# Mutations in a helical minibinder against a ParB/Sulfiredoxin domain protein

A tryptophan set between an aspartate and a proline is the most distinctive residue of the site examined here, a largely helical surface of nonpolar and charged side chains. The site belongs to a ParB/Sulfiredoxin domain-containing protein from an Anaerolineae bacterium. All structures and outcomes below were computed from a structural model, and although plausible, none was verified by measurement.

Target sequence: MDDRRGRRKAAWVEIPIGEVRLVSPMHLADWPRRAEVVPGFAERVARVRSTGRWPGRPLRVRRQGEGYVLVSGFSRLAVALEAGLEAVRAVVEAAVQEVPLSAIRLRPWQERARLNPQKLARRLEQARANVGGAPGCLALPVPLVVRPARAGEPAGYTLLDGLYWYHVALALAREGNLDNPFVPVIVRG

The starting design was a minibinder of 67 residues in three helices: SEEELRRNLEEFLRLLKEGRSYAEIFRAFKRLYFSYVALVKAGDDSEVVREAGEVLDFIFRGYEENQ

Predicted structure:
């Protein structure tokens, strides 16, 4: 990081608020809880209205299709919307790639893992409610974390994180009778 | 009113299904929420109030479970 006092290397951009897309409708619930129970929400809205300035740290977003999906900053977005801002301040996360689900291999311990059926069912319900996503790509709320195949391994990727979301993706593919849908991933390593 | 709630519920669900922007969906969600709360406070238990309640319950329960 080329860091000097008061400056950071993190680049934020200004994007129209209308280009931010919802990944999961469950994130809408943050607004009423903030407005009703957390001191300072109304004060934050008033401050943004009077200054016109972005409230706090930039959002974290990810490019997906022709727009952006929100990764973090839901309460700040709610404040900005209440205050009537037309643009958001955002850091665009490093590339989320879309890869075929069949290109992802599990590690041996992941293949043997016993998943909690209630947790799996809950995440599947969450994914079914998702809106937004690239055409031909399953709209997982969280991208899988993978690494590229190593020398001596078949071409593709190995799953590092997101085992429950991997199984959710398999279930969605089966439900939709999809032969080999794409899934969002972050490639590490 | 019940008519207003019905319009707000249908609009919210339409925008959600169409994958519209967060801002559009959020504004529709607020209208749905406020019209729902007003009718519940008035003791209304019509079909549309129950339908809206199921949608809102799904959203709130999902949020709690993922915190």

Each candidate was made from the current lead, the best design up to that point, and compared with it. The starting design could not be placed reliably on the target, so no contacts could be assigned to it.

## Leu16Phe and Lys30Leu

The first candidate enlarged Leu16, in binder helix 1, to phenylalanine and replaced Lys30, in helix 2, with leucine. The pair was disfavored by the calculation. The binder still lacked a reliable placement, leaving no contacts to explain the decline.

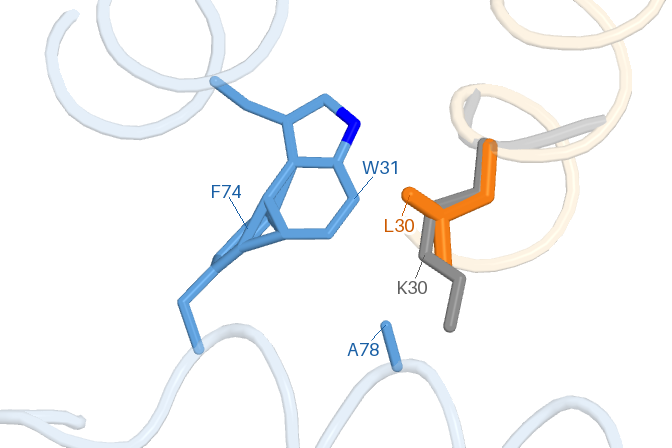
Lys30Leu is shown with the old side chain in gray, the new one in orange, and target Trp31, Phe74 and Ala78 in blue. In every panel, a dashed line is a polar contact in that particular model; a bond that most other predictions lack is treated as absent in the text.

## Leu16Val and Glu64Ser

Binder Leu16 was next shortened to valine, while Glu64 in helix 3 became serine. The predicted effect was negative. No dependable complex emerged, and the cause remained unclear, although both new residues generally support helices less well than those they replaced.

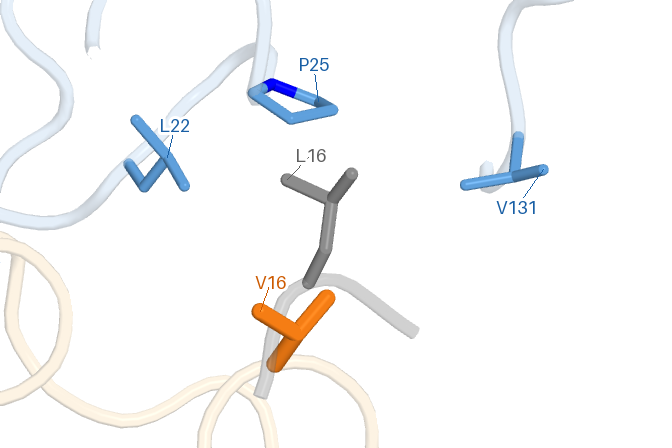
Leu16Val is shown with target Leu22, Pro25 and Val131.

## Tyr22Val

In binder helix 2, the large aromatic Tyr22, which had no assignable partners, was exchanged for a compact valine. The calculation strongly favored this mutation, and the candidate became the current lead.

The binder now adopted a well-defined position, with Val22 against target Leu22 and Leu77. A small hydrocarbon side chain probably suited these leucines, whereas tyrosine may have been too bulky to let the surrounding surfaces meet.

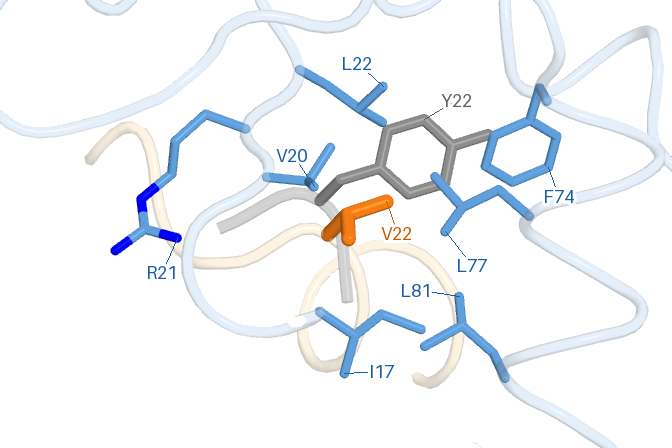
Tyr22Val is shown among target residues including Val20, Arg21, Leu22 and Leu77.

## Phe12Tyr

Phe12, in binder helix 1, rested against target Leu28, and mutation to tyrosine added a hydroxyl to its ring. The predicted effect was strongly negative. The complex was no longer well defined, possibly because the hydroxyl entered nonpolar surroundings without a hydrogen-bond partner.

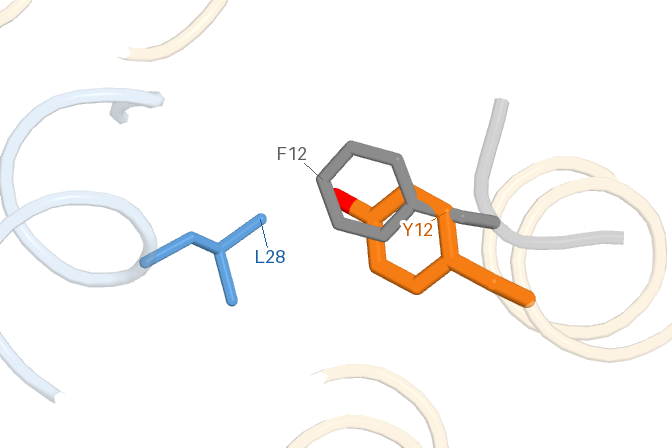
Phe12Tyr is shown beside target Leu28.

## Phe12Leu and Arg61Glu

This candidate replaced the same ring beside target Leu28 with leucine and reversed the charge of binder Arg61, a helix 3 residue with no consistent target contact. It was strongly disfavored, and its position on the target became uncertain. Together with the tyrosine result, this suggested a preference for phenylalanine at position 12, although the charge reversal could also have been responsible.

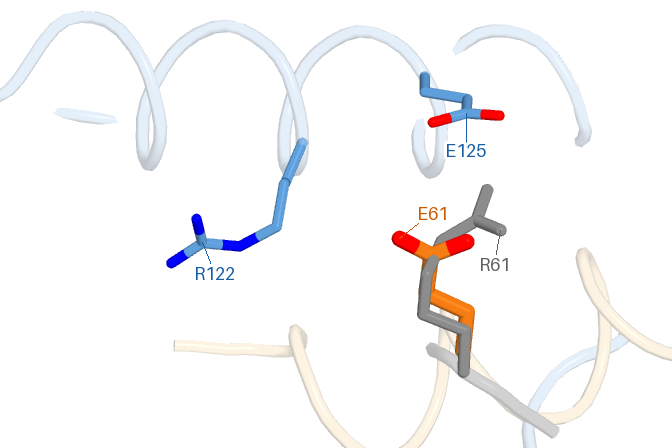
Arg61Glu is shown with target Arg122 and Glu125.

## Ala23Asp

Ala23, in binder helix 2, only grazed target Leu81 before it was changed to aspartate. The calculation strongly disfavored the mutation and yielded no trustworthy complex. A carboxylate so near a leucine would probably shed water without compensation, a cost that can arise even at a marginal contact.

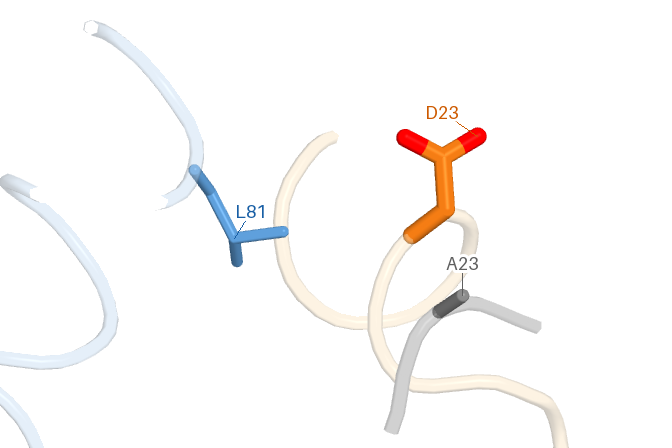
Ala23Asp is shown beside target Leu81.

## Ile59Leu and Tyr63Phe

Two conservative mutations were combined in binder helix 3. Ile59, changed to leucine, had lain against target Pro25, Met26 and Ala29. Tyr63, changed to phenylalanine, had touched target Ala29 and Asp30 and formed a hydrogen bond with the latter.

Their predicted effect was large and negative, and the binder lost its defined placement. Removal of the hydroxyl that bonded to target Asp30 was a plausible cause, but the altered branching at position 59 could not be excluded.

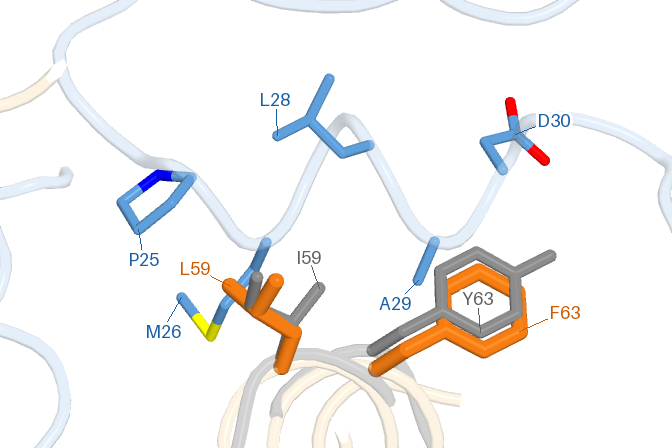
Ile59Leu and Tyr63Phe are shown with target Pro25, Met26, Leu28, Ala29 and Asp30.

## Lys30Trp

Tryptophan was introduced in place of binder Lys30, which lay against target Trp31 and formed a salt bridge with target Glu82. This candidate was strongly disfavored by the calculation, and no reliable arrangement remained. Lysine offers a flexible hydrocarbon stem with a positive tip, and a rigid, neutral indole presumably could not fill both roles.

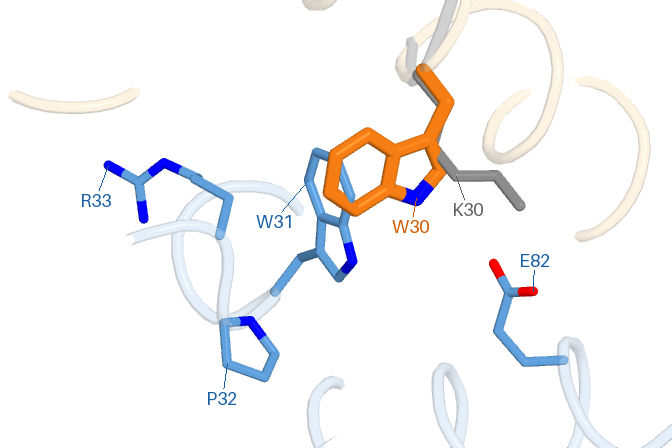
Lys30Trp is shown with target Trp31, Pro32, Arg33 and Glu82.

## Phe34Trp and Glu64Asp

Binder Phe34, which met target Trp31 from helix 2, was enlarged to tryptophan. Binder Glu64, which had no lasting target partner, was shortened to aspartate. The predicted effect was positive, and both mutations passed into the current lead.

Trp34 kept the contact with target Trp31, and Asp64 formed a salt bridge with target Arg33, while binder Phe58 lost its contact with target Gln126. Either the broader ring or the new charge pair could have supplied the gain, since neither was tested alone.

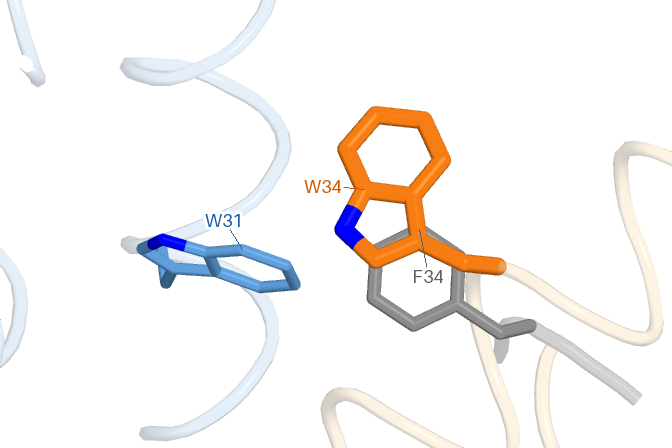
Phe34Trp is shown beside target Trp31.

## Val22Ala and Phe60Met

Binder Val22, then touching target Leu22, was trimmed to alanine. In helix 3, methionine replaced Phe60, which sat against target Ala29 and Pro32. The calculation disfavored the combination.

Ala22 touched target Val20 and Leu22 and made a backbone-to-backbone hydrogen bond with Val20, while Met60 retained the partners of phenylalanine. Binder Ile25 reached target Leu22, but binder Ile59 and Tyr63 both parted from target Met26. Poorer packing along helix 3 may have outweighed the added hydrogen bond.

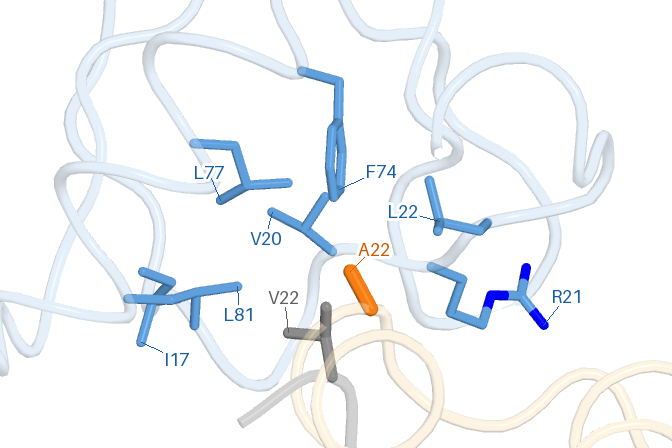
Val22Ala is shown among target residues including Val20, Arg21, Leu22 and Leu77.

## Leu16Met and Phe58Ala

Methionine replaced binder Leu16, which contacted target Pro25, and alanine replaced Phe58 in helix 3, by then without a stable target contact. This pair was favored by the calculation and was carried forward.

Met16 stayed against target Pro25, and Ala58 lightly brushed target Glu125. Binder Phe29 lost contact with target Pro32, as did binder Tyr63 with target Met26. These contacts did not explain the improvement, which could not be credited to either mutation individually.

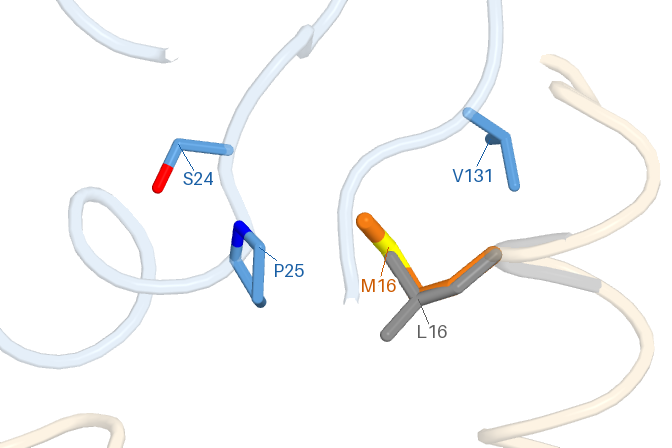
Leu16Met is shown with target Ser24, Pro25 and Val131.

## Phe26Trp

Phe26, in binder helix 2, occupied a nonpolar patch formed by target Trp31, Phe74, Ala78 and Leu81. Enlarging it to tryptophan had a strongly negative predicted effect.

Trp26 kept those partners, reached target Phe41 and Glu82, and formed a hydrogen bond with Glu82. Among other shifts, binder Tyr33 gained a hydrogen bond to the backbone of target Arg33, but both it and binder Lys30 lost their packing against target Trp31. The larger ring probably gained its contacts at the expense of its neighbors' fit.

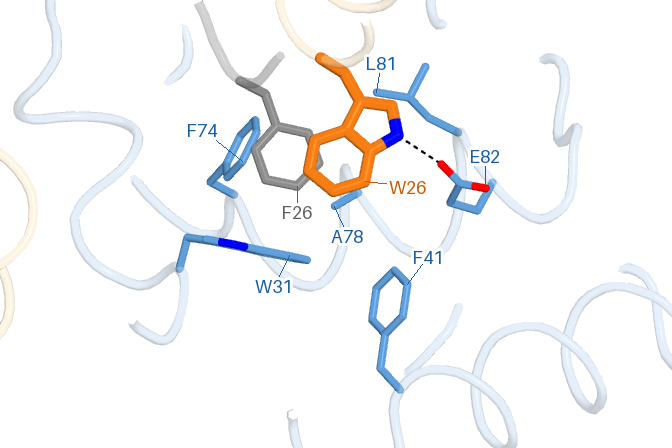
Phe26Trp is shown with target Trp31, Phe41, Phe74, Ala78, Leu81 and Glu82.

## Phe26Tyr and Glu65Lys

In the same patch, binder Phe26 was changed to tyrosine, while lysine replaced Glu65, a helix 3 residue salt-bridged to target Arg122. The candidate was strongly disfavored.

Tyr26 retained the nonpolar contacts and formed hydrogen bonds with target Trp31 and Glu82, whereas Lys65 found no steady partner. The lost salt bridge offered one explanation. In addition, binder Ile25 shifted from target Leu28 to Leu22, as it had with Trp26, suggesting that both larger rings disturbed the seating of helix 2.

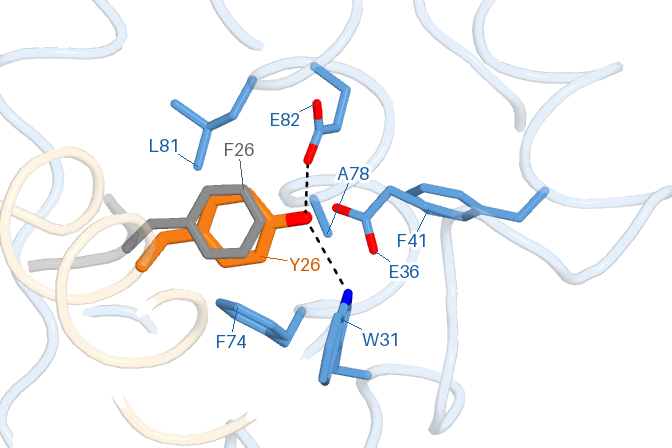
Phe26Tyr is shown among target residues including Trp31, Phe74, Ala78, Leu81 and Glu82.

## Lys30Tyr and Glu65Leu

Tyrosine replaced binder Lys30, the partner of target Trp31 and Glu82, and leucine replaced binder Glu65, the partner of target Arg122. The predicted effect was strongly negative, and the binder could no longer be positioned with confidence. Neither new residue could form a salt bridge, which probably mattered, though their separate costs were unknown.

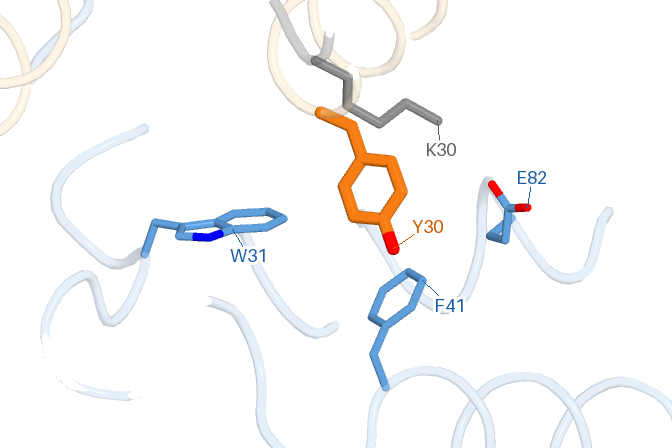
Lys30Tyr is shown with target Trp31, Phe41 and Glu82.

## Glu18Asp and Lys30Glu

Glu18, in binder helix 1 and without a persistent target contact, was shortened to aspartate. Binder Lys30, still engaging target Trp31 and Glu82, became glutamate. The calculation strongly disfavored this pair and gave no reliable complex. Repulsion from target Glu82 was a likely contributor, although the neutral replacements suggested that losing the positive charge might have been enough.

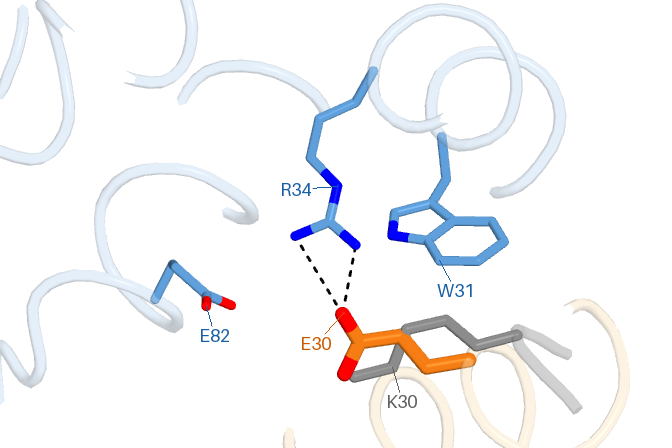
Lys30Glu is shown with target Trp31, Arg34 and Glu82.

## The resulting design

The best design carried Tyr22Val, Phe34Trp, Glu64Asp, Leu16Met and Phe58Ala. It had a confidently predicted interface and was strongly favored over the starting design.

Its sequence was: SEEELRRNLEEFLRLMKEGRSVAEIFRAFKRLYWSYVALVKAGDDSEVVREAGEVLDAIFRGYDENQ

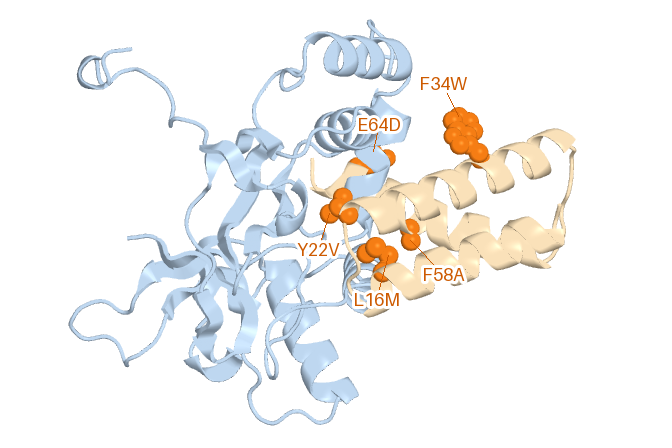
The whole complex is shown with the target in pale blue, the binder in pale orange, and side chains that differ from the start as orange spheres.

## What the predictions favored against this target

The modelled interface centered on target Trp31, which was surrounded by binder Phe26, Phe29, Lys30, Tyr33 and Trp34. The predictions favored phenylalanine over larger rings at binder position 26, and lysine at position 30, where it also paired with target Glu82. The clearest single gain came from a compact valine at position 22, against target Leu22 and Leu77. In helix 1, nonpolar Phe12 and Met16 covered target Leu28 and Pro25, respectively.

Along helix 3, the preferred design used Ile59 and Phe60 to pack around target Ala29, and Tyr63 to hydrogen-bond with target Asp30. Acidic residues at binder positions 64 and 65 met target Arg33 and Arg122, respectively. Evidence for these choices, as for Met16, Trp34 and Ala58, came only from paired mutations.

The predictions argued against tyrosine at binder positions 12 and 22, aspartate at 23, extra bulk at 26, and loss of the positive charge at 30. Added hydrogen bonds did not ensure improvement where the surrounding packing was disturbed.